# An antibody Fv modelled against a DUF4406 protein

The target was a DUF4406 domain-containing protein from Planctomycetota, possibly a single domain of it. The site spanned two helical stretches and their neighbouring loops, and the binder was an antibody Fv, numbered sequentially along each chain.

Target: MRKRVYISGPLTSSGNVRENLEAAMGAARALIEAGFAPFCPHLTYHVDPGEDIPHSTWMEIELPWVSVADGVLLLPGESVGADIECEHARQLGIPVFNSVADLVDHFTLKSAAA

Starting heavy and light chains: VH: QVQLVQSGAEVKKPGSSVKVSCKASGGSDGFSLNSWVRQAPGQGLEWMGWIFEKFGLNNYAQKFQGRVIITADESSNTAYMELNSLKSEDTAVYYCAKREYNDDEDGDEDDDDGDFIWGQGTMVTVSS VL: DIVLTQTPLSLPVSLGDQASISCRSSQSLDESSDYPRIHWYLQKPGQSPKLLIYKVSNRASGVPDRFSGSGSGTDFTLKISRVEAEDLGVYFCSQNFRTIFWTFGAGTKLELK

In silico complex, binder last:
Amino acid sequence: MRKRVYISGPLTSSGNVRENLEAAMGAARALIEAGFAPFCPHLTYHVDPGEDIPHSTWMEIELPWVSVADGVLLLPGESVGADIECEHARQLGIPVFNSVADLVDHFTLKSAAA
Amino acid sequence: QVQLVQSGAEVKKPGSSVKVSCKASGGSDGFSLNSWVRQAPGQGLEWMGWIFEKFGLNNYAQKFQGRVIITADESSNTAYMELNSLKSEDTAVYYCAKREYNDDEDGDEDDDDGDFIWGQGTMVTVSS
Amino acid sequence: DIVLTQTPLSLPVSLGDQASISCRSSQSLDESSDYPRIHWYLQKPGQSPKLLIYKVSNRASGVPDRFSGSGSGTDFTLKISRVEAEDLGVYFCSQNFRTIFWTFGAGTKLELK
Repeated sequence: MRKRVYISGPLTSSGNVRENLEAAMGAARALIEAGFAPFCPHLTYHVDPGEDIPHSTWMEIELPWVSVADGVLLLPGESVGADIECEHARQLGIPVFNSVADLVDHFTLKSAAA
Repeated sequence: QVQLVQSGAEVKKPGSSVKVSCKASGGSDGFSLNSWVRQAPGQGLEWMGWIFEKFGLNNYAQKFQGRVIITADESSNTAYMELNSLKSEDTAVYYCAKREYNDDEDGDEDDDDGDFIWGQGTMVTVSS
Repeated sequence: DIVLTQTPLSLPVSLGDQASISCRSSQSLDESSDYPRIHWYLQKPGQSPKLLIYKVSNRASGVPDRFSGSGSGTDFTLKISRVEAEDLGVYFCSQNFRTIFWTFGAGTKLELK
């Protein structure tokens, strides 16, 4: 089965929603192509375009999904939500990676053969 | 505007425990980070730990692992820090500090990052 | 754990002097997914610390423009262009790794000669 990767990073910060969505979708595509099972919570932006659902409610929804991931990919940029998600992962022993390359290296059989 | 009021000064024997309370008044609708910091007389500030009560997450500085318990009671809007197995080196002023986050969609980031509301401090003296 | 080292620990000045306080971290704060979260506080006797500068160089509300912060990587600096009597006290640098972990420098006491 594919390893599950939670994508953590900013969405609405600094008014850069389009750029943040594009970065998250690009990361998701790279993970698919590398043989992983990405979860991209940024796509849930389209569930609430009026932004009526509180940020803390989204956190309560997203943290359970972090808890079942095999790894977290952290995207660049300021986000208190991403900081909380990464700390939750760390407390559960779930590795956090700053790049797709480092994540692939961690999970690849070539690392085990060295 | 949030104001934090801490419990009064305490004098303790070595080996005992202390539990300091921090009651918030006025708060906002969002979520908050409650942090605890201490300061020995004439010394610097030392972070002890934090809690995000809303998310059931907390953490402690390595130095205090196994001796500190940080909790919060949402119904009374009060955070607590308990320090066990007290030593004379634990004599300090204990501060609670709270950072509020709005629940609007900008809550991913806050332009005023790093701004905490501080309690007045609680002096804990540990002496034989 | 990140360790913050402040220098000097004591800084005697005359009013009107320029003052400079250094804070060095044990790890670089410029990692690809992280950004510098160095903050500066002033604590006067009998008071709780007050925020002066956040995220390296941003002045907190009500802080005079004679205060400035700079730095990157492991090296950060607080400058006071002209020291006034109200600026005396102990200055702390602090760091919030991923906004939720605090570490503090040992402090720099700014005092009259």

One target helix presented H55, S56, M59, E60 and L63, and the other V80, D83, I84, E87, H88 and Q91. All structures and effects described here were computed by structure prediction, not measured, and may not reflect real binding. Each mutant was made from, and compared with, the best design so far, called the incumbent.

## Heavy CDR-H3 and CDR-H2

In the heavy D108Y mutant, the predicted interaction with the target was preserved. This CDR-H3 aspartate had hydrogen-bonded to the backbone of target T12, whereas the tyrosine lay against target S79 and V80. A polar contact may simply have been traded for packing of similar worth, and the starting design remained the incumbent.

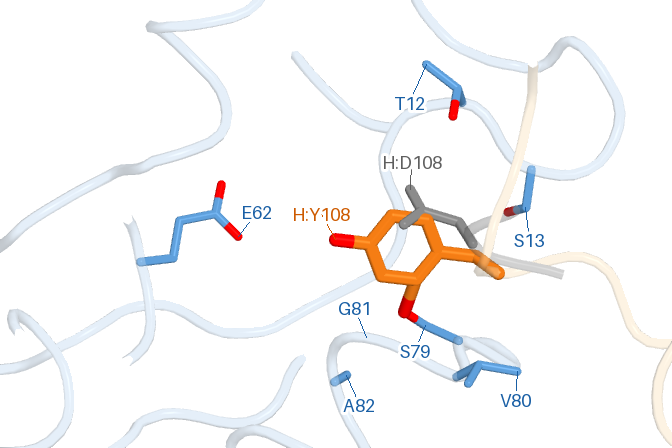
Heavy D108Y near target T12, S79 and V80, with the old side chain gray, the new one orange and target residues blue. Only one of the repeated predictions is pictured each time, with dashes for its possible hydrogen bonds; only those that persist from model to model count as bonds in the text.

Predicted affinity following heavy F55Y decreased sharply relative to the incumbent. The CDR-H2 phenylalanine had nestled among target S56, M59, E60, L63 and I84, bridging both helices, but the mutant could not be placed with confidence. Tyrosine adds only a hydroxyl, so this largely hydrophobic patch probably lacked the room or a hydrogen-bonding partner for it.

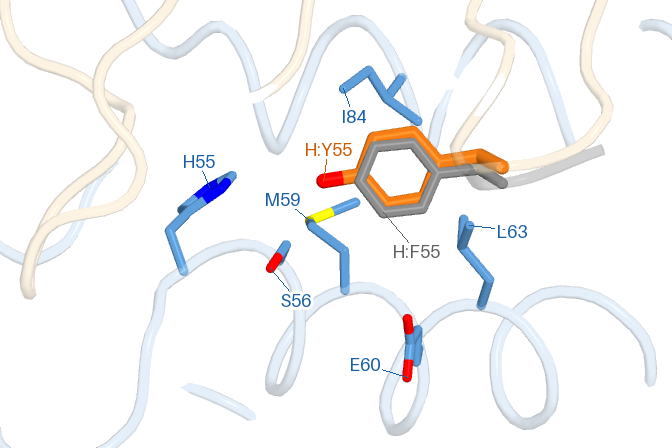
Heavy F55Y with target S56, M59, E60, L63 and I84.

## The light chain along the D83 helix

The effect of light I100F on binding was predicted to be favorable. In CDR-L3, the isoleucine had rested on target E87, while the phenylalanine covered V80, D83 and I84. The ring plausibly found a better partner in the nonpolar valine and isoleucine than its predecessor had in a glutamate. This mutant became the incumbent.

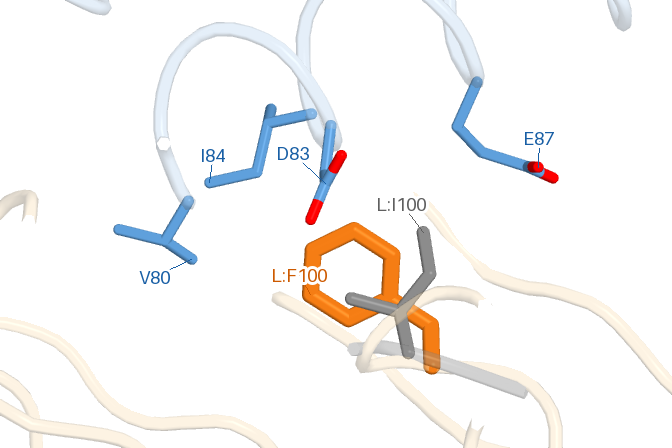
Light I100F with target V80, D83, I84 and E87.

The next mutant combined light R37Y and light F100I, and its modelled binding was diminished. R37 of CDR-L1, paired with target D83 at the start, had formed a salt bridge with E78 in the incumbent; the tyrosine instead hydrogen-bonded to E78 and leaned against it. Position 100 returned to target E87. Undoing the previous gain could account for the decline, so the cost of removing the charge was unresolved.

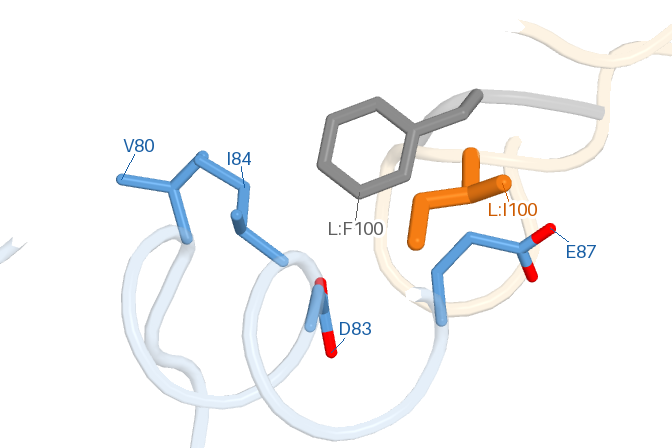
Light F100I with target V80, D83, I84 and E87.

## The heavy chain around H55 and the adjoining loops

In the heavy D103S mutant, the predicted interaction was weakened. The CDR-H3 aspartate had sat against target P54 and S56, bonding backbone to backbone with H55 and to both the backbone and side chain of S56. Serine merely grazed P54 and H55. A carboxylate is well suited to accepting hydrogen bonds at the start of a helix, and the short, neutral serine apparently could not fill that role.

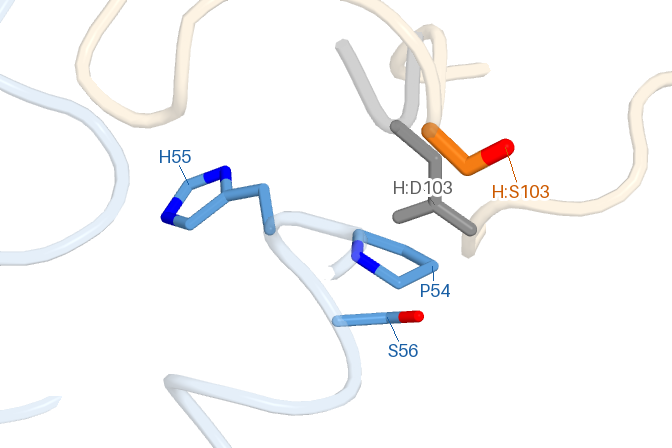
Heavy D103S with target P54, H55 and S56.

Expected affinity fell steeply after heavy F31Q and light F100E were introduced together. F31 of CDR-H1 had lain across target H55, S56 and I84, and light F100 across V80, D83 and I84. With both rings replaced by polar groups, no reliable binding geometry emerged. Lost hydrophobic cover and a new negative charge near target D83 were both plausible causes, but could not be separated.

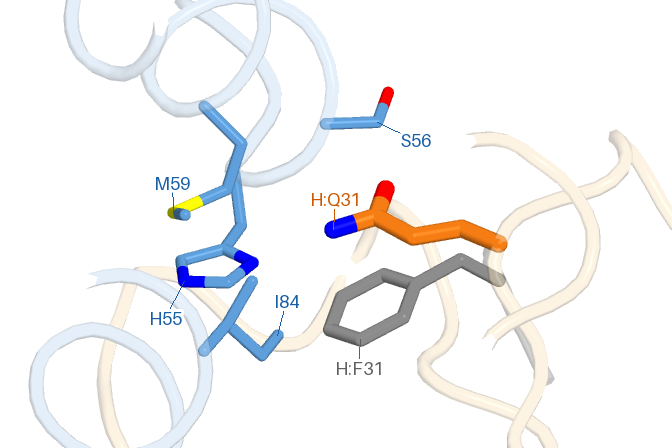
Heavy F31Q with target H55, S56, M59 and I84.

The combined effect of heavy F31D and heavy D108L was predicted to be strongly detrimental. The aspartate at 31 only brushed target S56, abandoning H55 and I84. The leucine at 108 touched target V80 but lacked the hydrogen bonds that D108 made to S79 and V80 in this incumbent. Heavy N59 also lost its bond to target E87, while heavy K54 gained a salt bridge to E60. Since position 108 had earlier tolerated tyrosine, suspicion fell mainly on the missing ring at 31, although neither change was isolated.

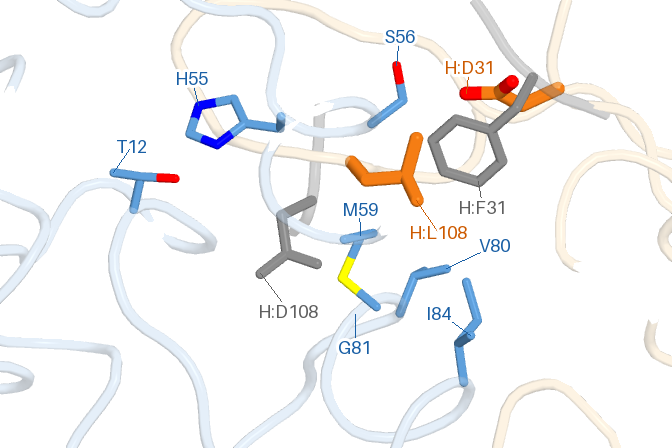
Heavy F31D and D108L with target T12, H55, S56, V80 and I84.

For mutant heavy D106E, computed target binding was preserved. The CDR-H3 aspartate had been close to the like charge of target E51. The longer glutamate reached target P10, T12 and H55, hydrogen-bonding to S79 and to the backbone of L11 and T12. These contacts did not explain the lack of improvement, and the change was not kept.

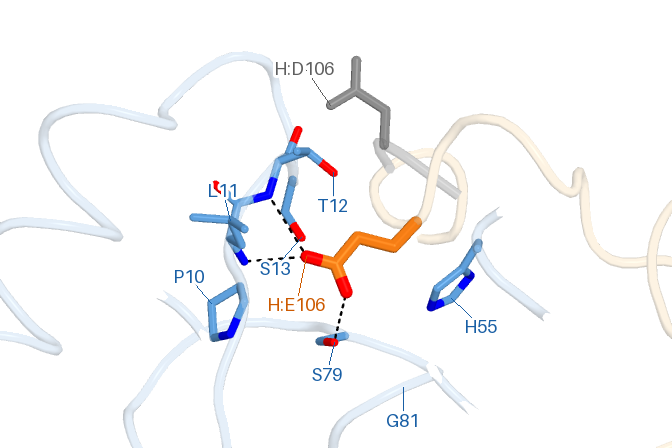
Heavy D106E with target P10, L11, T12, H55 and S79, the old binder overlaid on the new pose.

In the mutant carrying heavy F31S and heavy D106E, the predicted interaction was greatly weakened. Serine 31 held no stable contact, and glutamate 106 only skimmed target T12 and S13. The binder shifted, with heavy Y101 moving onto target H55, S56 and I84, the surface F31 had covered. Because D106E alone had been neutral, the loss pointed to F31S, suggesting that a large nonpolar group there helped fix the pose.

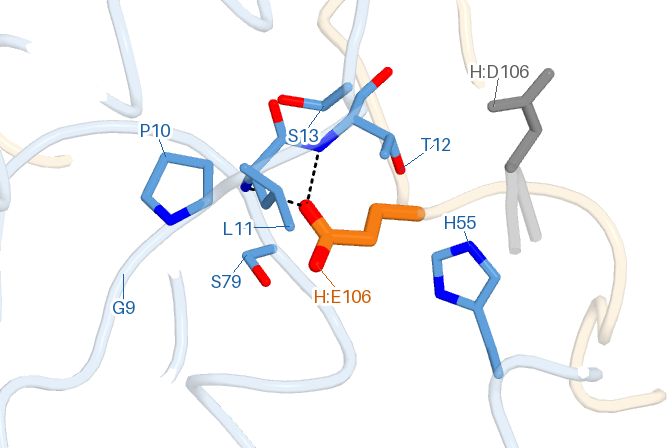
Heavy D106E with target T12, S13 and neighbouring residues, the old binder overlaid on the new pose.

Predicted affinity was maintained following heavy E109D. The CDR-H3 glutamate had touched target S13 and S79, and the shorter aspartate, with the same charge, reached only S13. The contact with S79 seemed to matter little, and the incumbent stood.

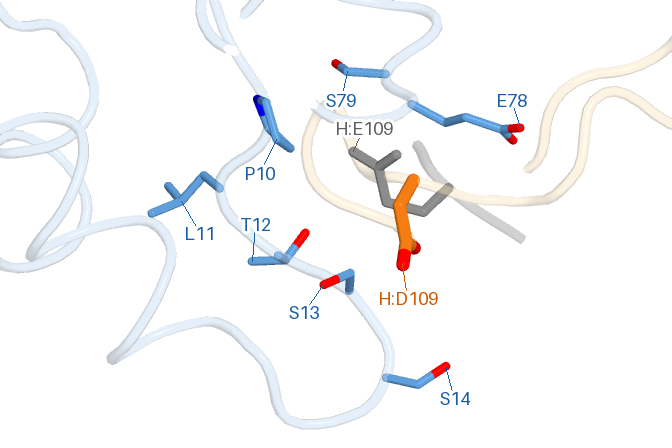
Heavy E109D with target S13, E78 and S79.

## The light-chain loops and the rim of CDR-H3

The effect of light S33H together with light N96T was predicted to be favorable. In CDR-L1, serine 33 had made no lasting contact, whereas the histidine settled against target L74, P76 and N98 and hydrogen-bonded to the backbone of L74 and N98. Position 96, in CDR-L3, had no steady contact before or after. Histidine offers both a flat ring and polar nitrogens, making it the likelier contributor, but an indirect effect of the threonine could not be excluded. Both changes passed into the new incumbent.

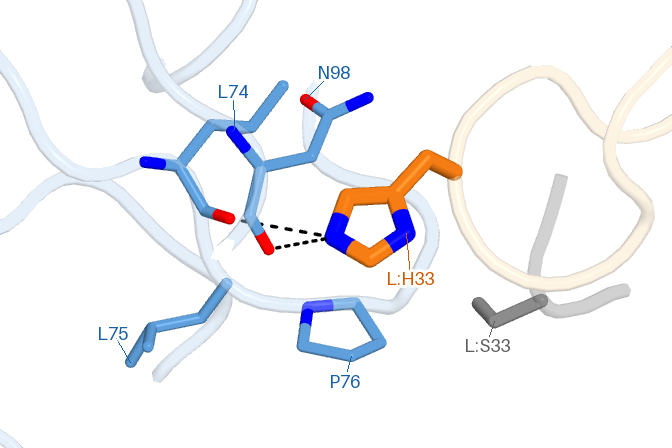
Light S33H with target L74, L75, P76 and N98, the old binder overlaid on the new pose.

Mutant light T99N showed diminished binding in the prediction. The CDR-L3 threonine had rested against target R90, while the asparagine hydrogen-bonded to D83 instead. The adjacent light F100 lost its contact with target V80, so the new bond may have come at the price of a less well seated ring.

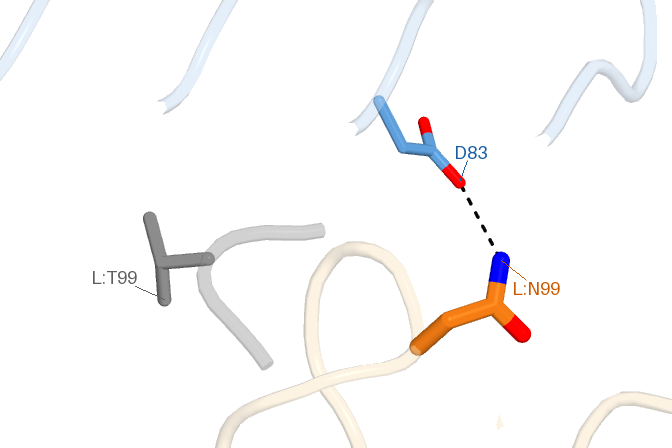
Light T99N with target D83, the old binder overlaid on the new pose.

In the mutant with heavy G107D and heavy D108E, the modelled interaction was preserved. Glycine 107 had lightly touched target S13, E78, S79 and V80, and the aspartate grazed only S13. Position 108 had no persistent contact in either design. This part of CDR-H3 appeared to contribute little, and neither change was retained.

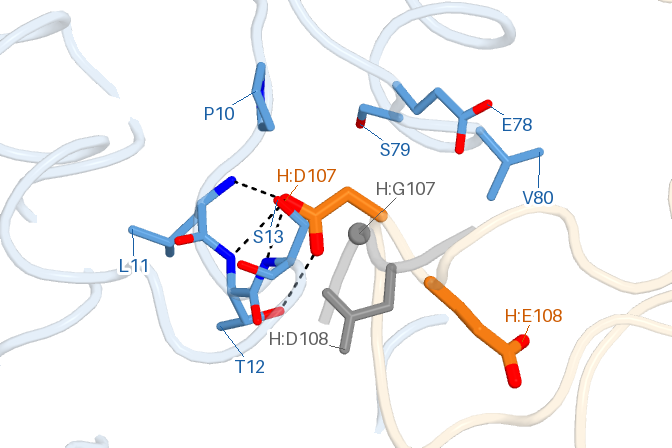
Heavy G107D and D108E with target S13, E78, S79 and V80.

Expected affinity following light S32G was likewise maintained. Neither residue at this CDR-L1 position engaged the target consistently. The neighbouring light H33 lost its contacts with target L74, which suggested that those were dispensable. The incumbent was unchanged.

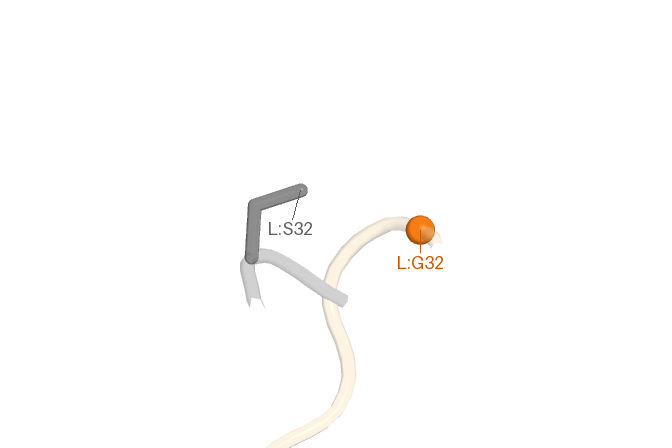
Light S32G, the old binder overlaid on the new pose, with no target residue close enough to be drawn.

The joint effect of light H33Y and light F100W was predicted to be detrimental. Tyrosine 33 did not sustain the histidine's contacts with target L74, P76 and N98. Tryptophan 100 kept target D83 and I84 but exchanged V80 for E87, and light R37 replaced light K55 as the salt-bridge partner of target E78. Either larger ring may have fitted poorly, and their effects could not be told apart.

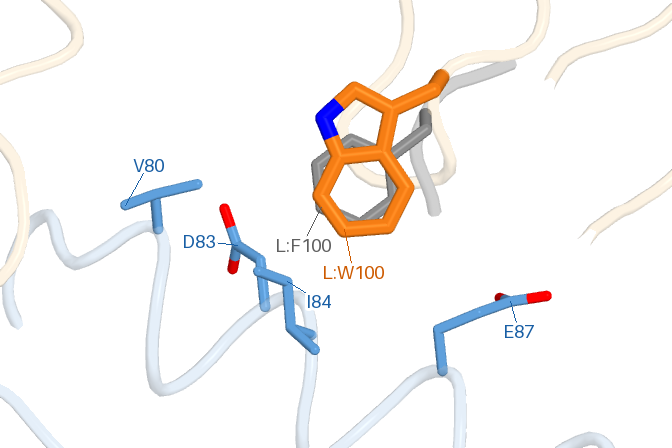
Light F100W with target V80, D83, I84 and E87.

## The interface as a whole

The best design carried light S33H, N96T and I100F, with the heavy chain unchanged. It was predicted to bind far better than the starting design, although its modelled interface was only moderately confident.

Final heavy and light chains: VH: QVQLVQSGAEVKKPGSSVKVSCKASGGSDGFSLNSWVRQAPGQGLEWMGWIFEKFGLNNYAQKFQGRVIITADESSNTAYMELNSLKSEDTAVYYCAKREYNDDEDGDEDDDDGDFIWGQGTMVTVSS VL: DIVLTQTPLSLPVSLGDQASISCRSSQSLDESHDYPRIHWYLQKPGQSPKLLIYKVSNRASGVPDRFSGSGSGTDFTLKISRVEAEDLGVYFCSQTFRTFFWTFGAGTKLELK

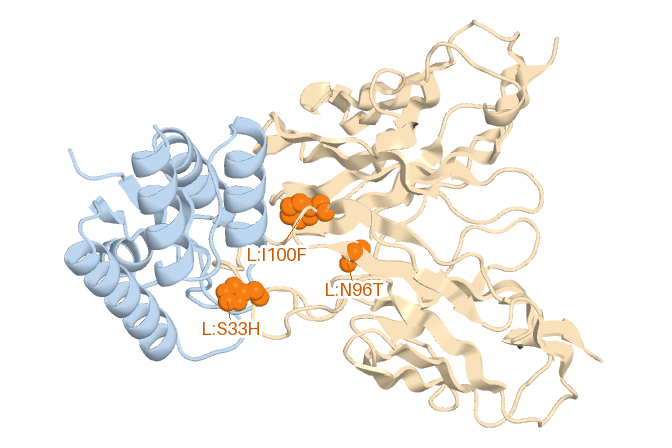
The final complex, with the target pale blue, the binder pale orange and side chains that differ from the start as orange spheres.

The predictions favored phenylalanines at heavy 31, heavy 55 and light 100, converging on target I84 and covering the surrounding faces of both helices. They also favored aspartate at heavy 103, bonding at target H55 and S56, and threonine at light 99, beside R90. Histidine at light 33, accompanied by threonine at light 96, extended the interface to target P76 and N98. Light R37, R98 and K55 supplied positive charge opposite target D83 and E78, though none was tested alone.

Heavy 106 to 109 and light 32 tolerated several changes without predicted benefit. The changes to avoid were a hydroxyl on heavy F55, small or polar residues at heavy 31, serine at heavy 103 and asparagine at light 99. No design with another residue at light 100 matched its phenylalanine counterpart, and extra hydrogen bonds alone did not ensure better predicted binding.